# Side-chain substitutions in a minibinder against an autophagy-related protein

The target was an autophagy-related protein from Sar.

Target sequence: MPSLKDEVSFENRVAETHKIRSKYPNRIPVVCERANRSNLPIIEKKKFLVPMNMLVGEFKFILHQHINQSAYGSNMKLFRERTIYLFVNNIVPKTGLLMQDLYEMYKDEDGYLYMEYSCESCLG

Starting binder sequence: MKKKLPDNVSVYFKDLEESLKILESLKGKVDKKELDEGIKELKKFSKENPDEDFLLAFRFRAVN

The predicted pose of the binder on its target:
Amino acid sequence: MPSLKDEVSFENRVAETHKIRSKYPNRIPVVCERANRSNLPIIEKKKFLVPMNMLVGEFKFILHQHINQSAYGSNMKLFRERTIYLFVNNIVPKTGLLMQDLYEMYKDEDGYLYMEYSCESCLG
Amino acid sequence: MKKKLPDNVSVYFKDLEESLKILESLKGKVDKKELDEGIKELKKFSKENPDEDFLLAFRFRAVN
Repeated sequence: MPSLKDEVSFENRVAETHKIRSKYPNRIPVVCERANRSNLPIIEKKKFLVPMNMLVGEFKFILHQHINQSAYGSNMKLFRERTIYLFVNNIVPKTGLLMQDLYEMYKDEDGYLYMEYSCESCLG
Repeated sequence: MKKKLPDNVSVYFKDLEESLKILESLKGKVDKKELDEGIKELKKFSKENPDEDFLLAFRFRAVN
């Protein structure tokens, strides 16, 4: 599955984040994509606007539910029971941080916060 | 062993009707004022951004 960076030019990604941040300054734009070589389903709806005061652990719970809902496309029951790990900059983020904290620490130069999900506890 | 519901969160996706169905299912389970404001925000977002494919995440307090 091509990534957002593969499908959308840098200039258009910057325009998207600039527009959405101006309209919704209390939300941050997050993109969640499957890590390479992971045996989890690819989520089609992967762009999120997240309240900046949401805890990382709260957003992780939402992503886990969203990924599991997307699992019914092939071997659905097998994936529903799998542990799912979330990564930012190849690090499992501390669940007690605010999403705003992650955004300031790890936002991409295009204005998105990129996260990856995997069935393995490390990327690699 | 206390029966305490955690804070509930929901995810909006571009299809307004499906997203409203998800939020409506939270009636009686979360703070009414926060849920009403969230539904209002979702409708406003959908009207203002008909071509956007963002999902809105929400955080609502569970009712006691």

All structures and binding effects described here were predicted by computation, and none is an experimental finding.

## 1. K33E

Here K33E was predicted to keep binding steady relative to the starting binder, which served as the reference, the best design so far. Position 33, in the binder's second helix, made no lasting contact with the target as either lysine or glutamate, which probably explains why the charge could be reversed. Elsewhere, binder F13 settled against target F48, I62 and H66 without evident benefit. The substitution was not kept.

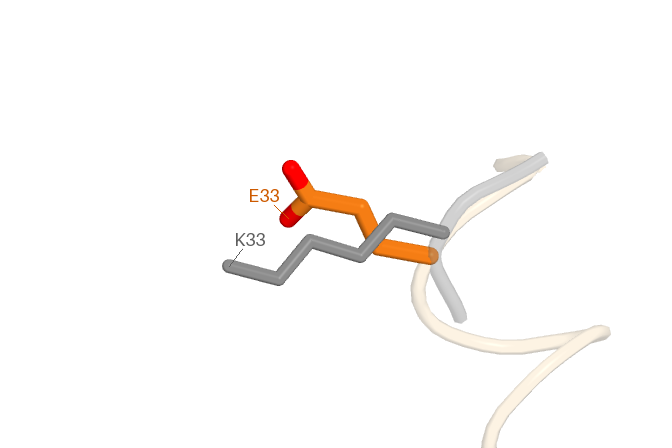
K33E, with the earlier binder superimposed on the new pose, the old side chain in gray and the new in orange; target residues, otherwise blue, are too distant to appear. Each close-up shows one of several predicted models, with close polar atoms joined by dashes; only those that persist from model to model count as bonds in the text.

## 2. L55Y

L55Y had no appreciable effect on predicted binding. In the binder's second strand, L55 lay against target K45, F48 and H66 and formed main-chain hydrogen bonds with target K47 and L49. Tyrosine preserved all of these and added a hydrogen bond to H66, while binder D53 gained contact with target K45. A new polar bond may do little more than replace one to water. Leucine was retained.

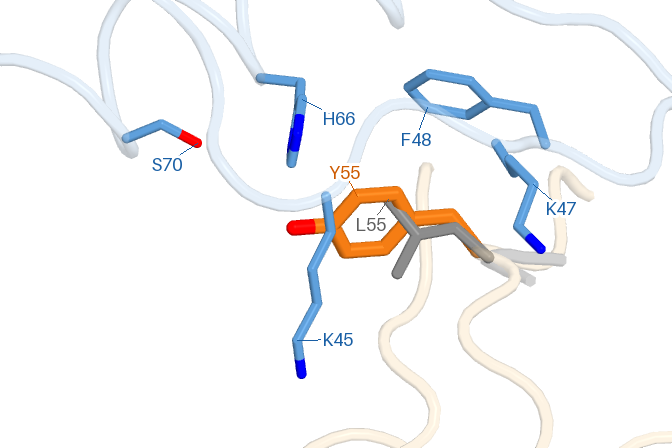
L55Y with target K45, K47, F48, H66 and S70.

## 3. V11W

For V11W, the computed effect on binding was neutral. V11, in the binder's first strand, only grazed target I62, and the much larger tryptophan found no stable partner. The added hydrophobic surface apparently went unused, and the reference was unchanged.

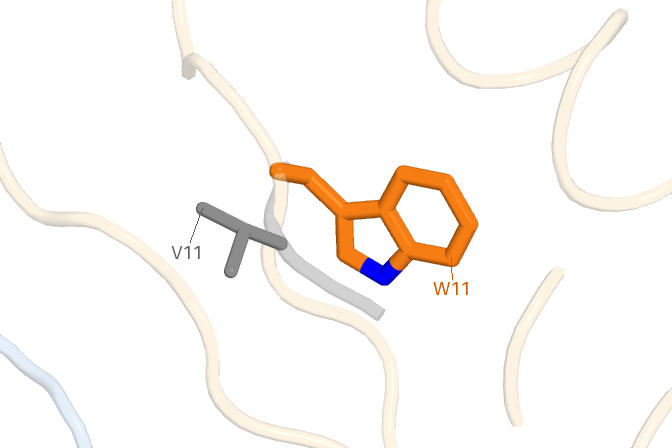
V11W, with the earlier binder superimposed on the new pose and no target residue near enough to draw.

## 4. F54I

Here F54I left modelled binding about level. From the loop before the binder's second strand, F54 contacted target I20, K47, F48, L49 and Y112. Isoleucine held on to K47, F48 and L49 but no longer reached I20 or Y112. This suggested that a smaller hydrophobic side chain could suffice at this largely nonpolar site. With nothing gained, phenylalanine stayed.

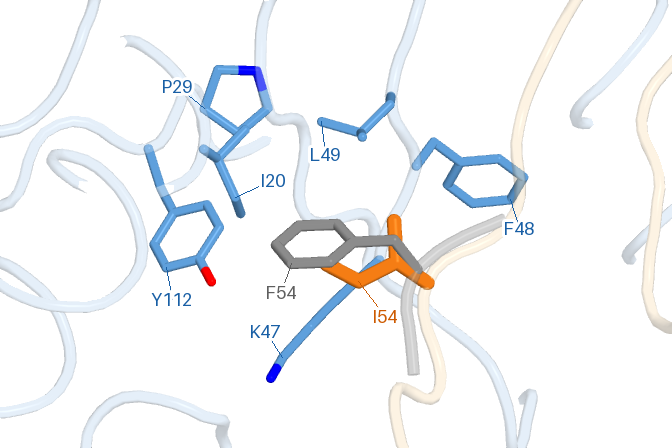
F54I with target I20, P29, K47, F48, L49 and Y112.

## 5. F13L

F13L made little difference to predicted binding. The binder's loop residue F13 only brushed target K45, and leucine had no persistent contact. Elsewhere, binder R59 gained a hydrogen bond to the backbone of target N53, while binder E52 approached the similarly charged target E16. These changes may have offset each other, or both may have been minor. The substitution was set aside.

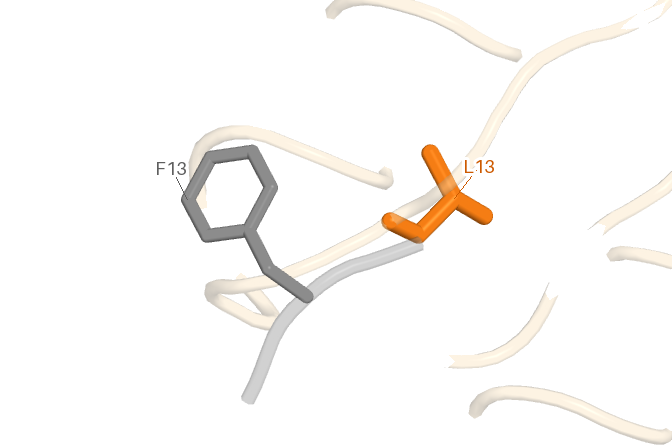
F13L, with the earlier binder overlaid on the new pose and no target residue within drawing range.

## 6. N8L

For N8L, the predicted effect on binding was favorable. N8, in the binder's first strand, had made no lasting contact, whereas leucine rested against E58, F61 and I62 on a target helix. Binder Y12 also came into contact with target K45.

F61 and I62 offer a nonpolar surface that a leucine can shield from water, but which is poorly matched to the polar amide of asparagine. Covering this patch probably gave the binder an additional anchor outside its second strand. The N8L design became the reference.

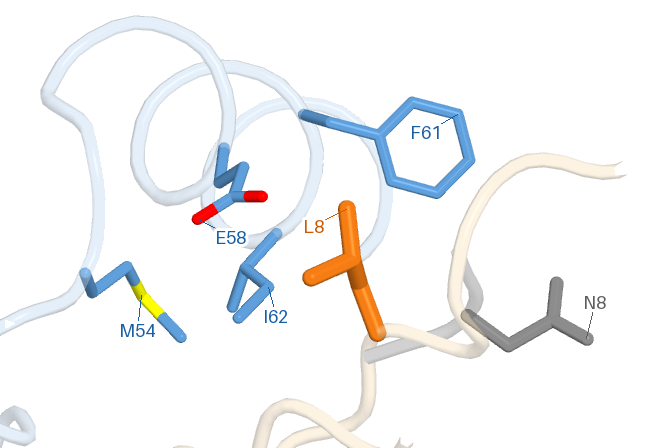
N8L with target M54, E58, F61 and I62.

## 7. S10F

Here S10F lowered predicted binding. S10, in the binder's first strand, lightly touched target F48 and I62. Although these are plausible partners for an aromatic ring, phenylalanine formed no stable contact, and binder L8 lost its hold on target E58, F61 and I62. The bulky ring may have displaced the strand from the target helix. Serine was retained.

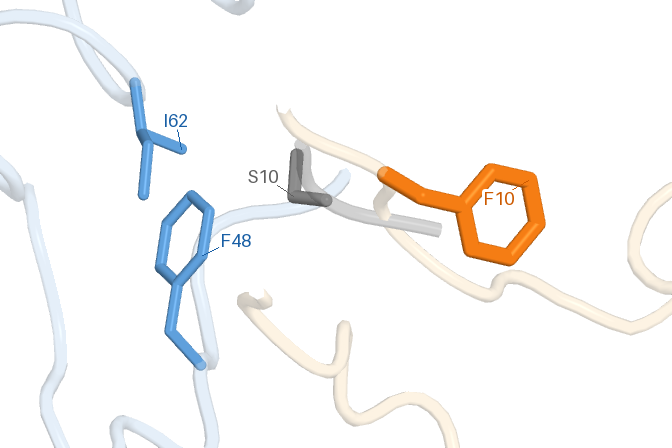
S10F with target F48 and I62.

## 8. A57Y

A57Y greatly weakened modelled binding. In the reference, A57 of the binder's second strand sat against target V50, and its backbone formed hydrogen bonds with target R27 and L49. Tyrosine kept these interactions and also reached target F48 and I62. However, binder L8 lost contact with target E58 and F61, and binder F45 with target I20.

A large ring in the middle of the interface probably wedged the partners apart on either side, so that its own new contacts came at the expense of others. Alanine stayed.

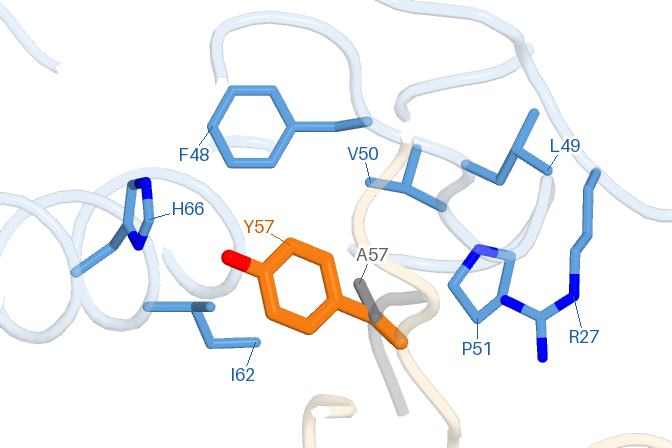
A57Y with target R27, F48, L49, V50, P51, I62 and H66.

## 9. L56F

For L56F, the computed effect on binding was unfavorable. L56, in the binder's second strand, lay against target R27 and L49, and phenylalanine touched the same pair. The hydrogen bond from binder N49 to target Y24 disappeared, however. The larger, flat ring may have fitted less well and disturbed its surroundings without finding a new partner. It was not carried forward.

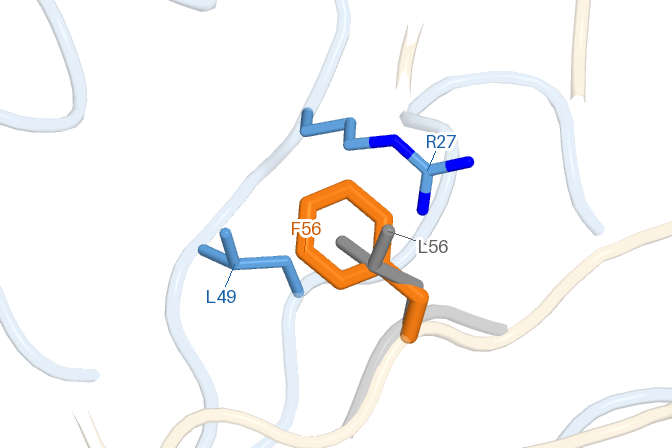
L56F with target R27 and L49.

## 10. L8S

Here L8S reduced predicted binding. The small polar serine gave up the leucine's contacts with target E58, F61 and I62, and binder F45 also parted from target I20. Neither asparagine nor serine had engaged the helical patch, which supported the inference that binder position 8 needed a nonpolar side chain of sufficient reach. L8 was retained.

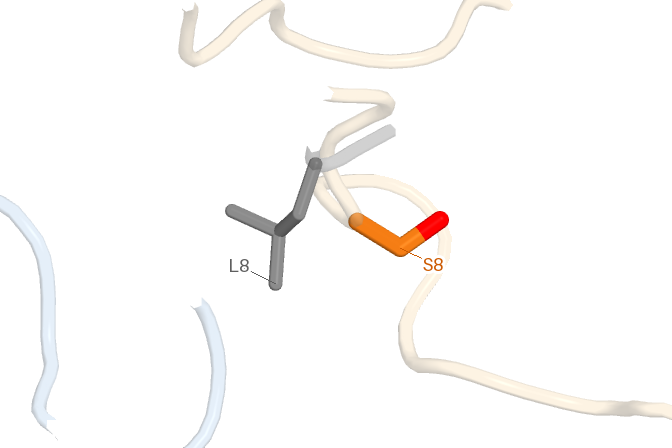
L8S, with the earlier binder superimposed on the new pose and no target residue close enough to show.

## 11. R59F

R59F was predicted to weaken binding. R59, in the binder's second strand, both leaned against target E58 and formed a salt bridge with it. Phenylalanine remained in contact but could offer no positive charge to the carboxylate. Loss of the ion pair was the likely cause, and arginine was kept.

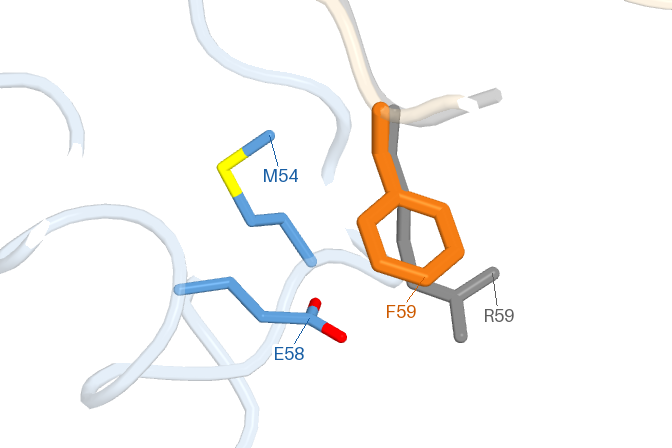
R59F with target M54 and E58.

## 12. F45Y

For F45Y, the modelled effect on binding was unfavorable. F45 projected from the binder's second helix onto target I20, Y24 and L49. Tyrosine maintained the contacts with Y24 and L49 but lost I20. The two side chains differ only by a hydroxyl group, which is costly to bury without a hydrogen-bonding partner and may have shifted the ring on this hydrophobic surface. Phenylalanine remained.

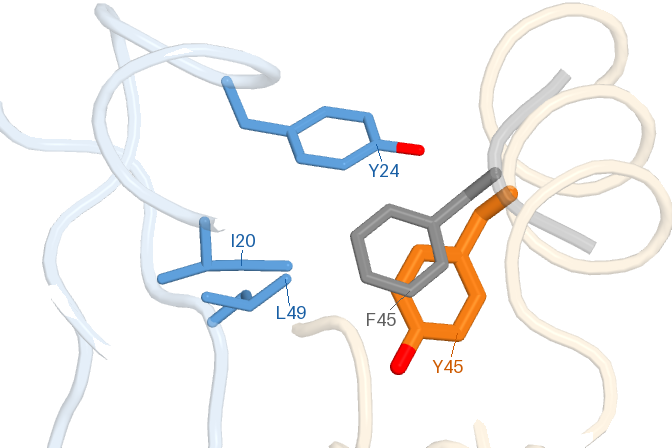
F45Y with target I20, Y24 and L49.

## 13. L56Q

Here L56Q lowered computed binding. Where the binder's leucine had rested against target R27 and L49, glutamine made only glancing contact. Its amide was presumably a poor match for L49 and the aliphatic part of R27. Together with L56F, this suggested that the site was sensitive to both shape and polarity, and leucine was again retained.

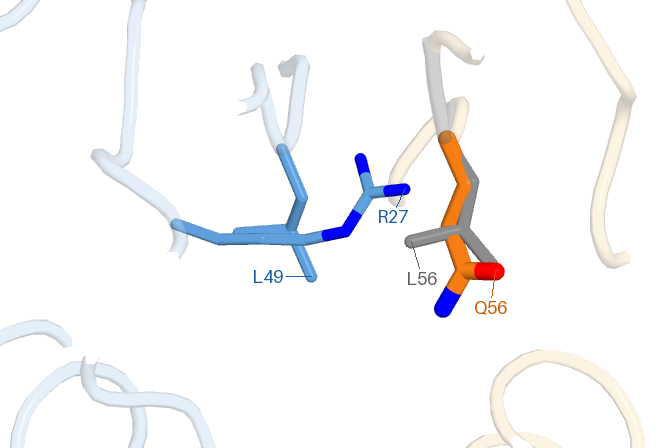
L56Q with target R27 and L49.

## 14. K44E

K44E weakened predicted binding. K44, in the binder's second helix, only skimmed target Y24, and glutamate had no lasting contact. So small a change in contacts did not readily explain the result, although reversing the charge might have altered the electrostatics around binder E41 and E48. The reference kept its lysine.

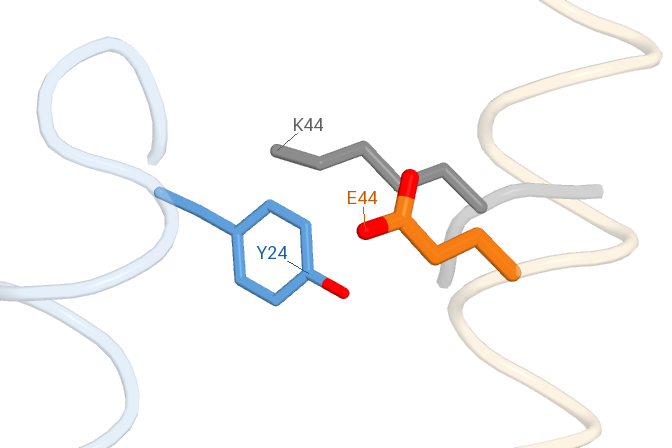
K44E with target Y24.

## 15. D7I

For D7I, the predicted effect on binding was favorable. Neither aspartate nor isoleucine made stable contact with the target from this position in the binder's first strand, so the contacts offered no explanation. Isoleucine generally suits a β-strand better than aspartate does, and it may have steadied the segment carrying L8. This design, containing D7I and N8L, became the reference.

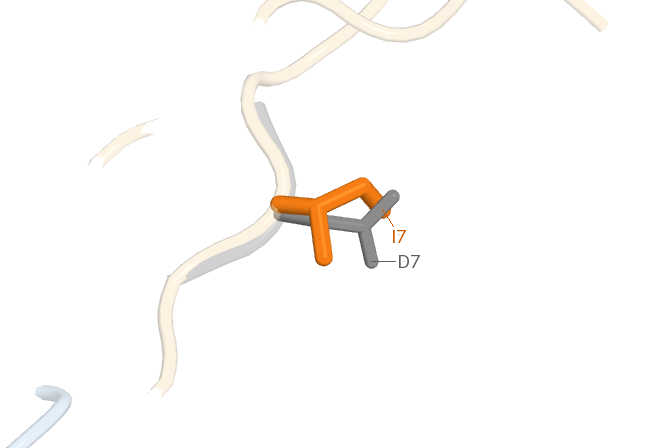
D7I, with no target residue near enough to draw.

## 16. L55N

Here L55N kept modelled binding about steady. Asparagine lost the leucine's packing against target K45 and H66, but it still touched target F48 and added hydrogen bonds to the backbone of target K45 and K47. The main-chain pairing with target K47 and L49 persisted.

Leucine, tyrosine and asparagine had thus all been tolerated at binder position 55, perhaps because each preserved that pairing and the contact with F48. The substitution was not adopted.

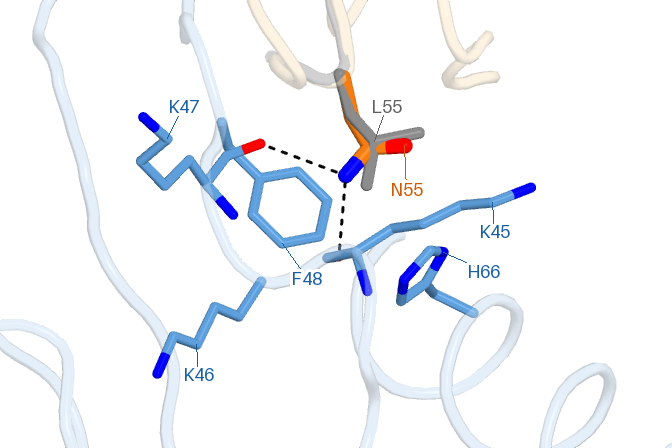
L55N with target K45, K46, K47, F48 and H66.

## 17. F13P

F13P improved predicted binding. Neither F13 in the reference nor the new proline made lasting contact with the target from this binder loop. Elsewhere, binder N49 regained a hydrogen bond to target K23 that had been present in the starting complex.

Since leucine at position 13 had been neutral, albeit in the starting binder, removal of the ring alone seemed an unlikely cause. Proline restricts the backbone and may have held the loop in a useful conformation, though the contacts did not establish this. The substitution was kept.

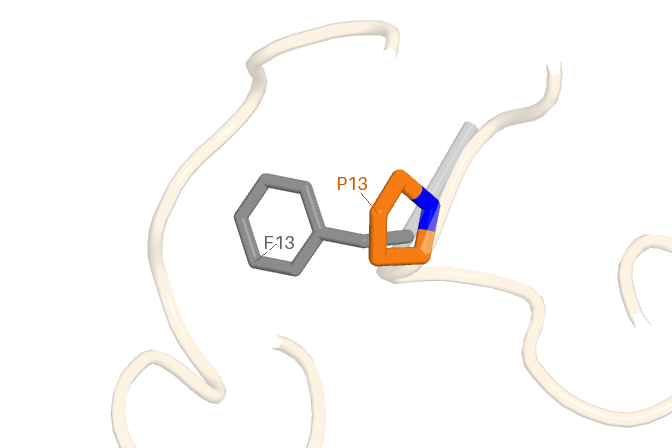
F13P, with no target residue close enough to show.

## The resulting binder

The best design combined D7I, N8L and F13P. Its predicted binding was far better than that of the starting binder, and its interface was modelled with confidence. Of the substituted residues, only L8 lay directly against the target.

Final binder sequence: MKKKLPILVSVYPKDLEESLKILESLKGKVDKKELDEGIKELKKFSKENPDEDFLLAFRFRAVN

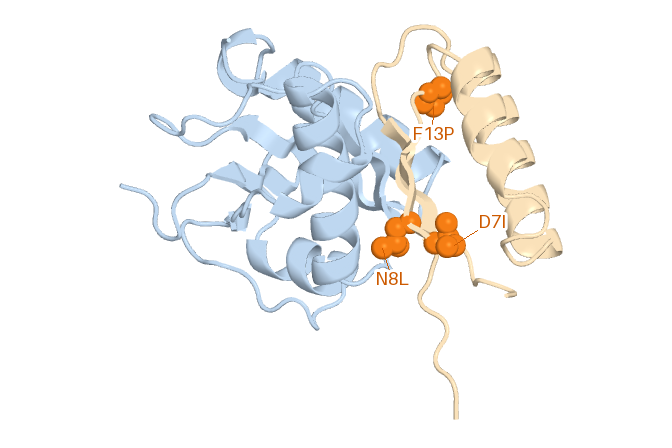
The whole final complex, with the target in pale blue, the binder in pale orange and the side chains changed by D7I, N8L and F13P as orange spheres.

## What the predictions favored at this target

The models favored a binder strand paired with the backbone of target K47 and L49 through binder positions 55 and 57. Position 55 accepted varied side chains, whereas position 56 did best with leucine and position 57 fared far better with alanine than with tyrosine. Just before the strand, position 54 accepted either phenylalanine or isoleucine.

Around this strand, the predictions favored leucine at binder position 8 against target E58, F61 and I62, phenylalanine at 45 against target Y24 and L49, and a positive side chain at 59 to pair with target E58. Salt bridges from binder E41 to target R27 and from binder D53 to target K47 were also present, as were hydrogen bonds from binder N49 to target K23 and Y24, but these positions were not varied. Without touching the target, isoleucine at 7 and proline at 13 were preferred, possibly for their influence on the binder's conformation.

The predictions argued against bulky rings at binder positions 10, 56 and especially 57, against polar groups at 8, 45 and 56, and against removing the charge at 59 or reversing it at 44. Additional contacts at one residue were of no help when they came with the loss of neighboring anchors.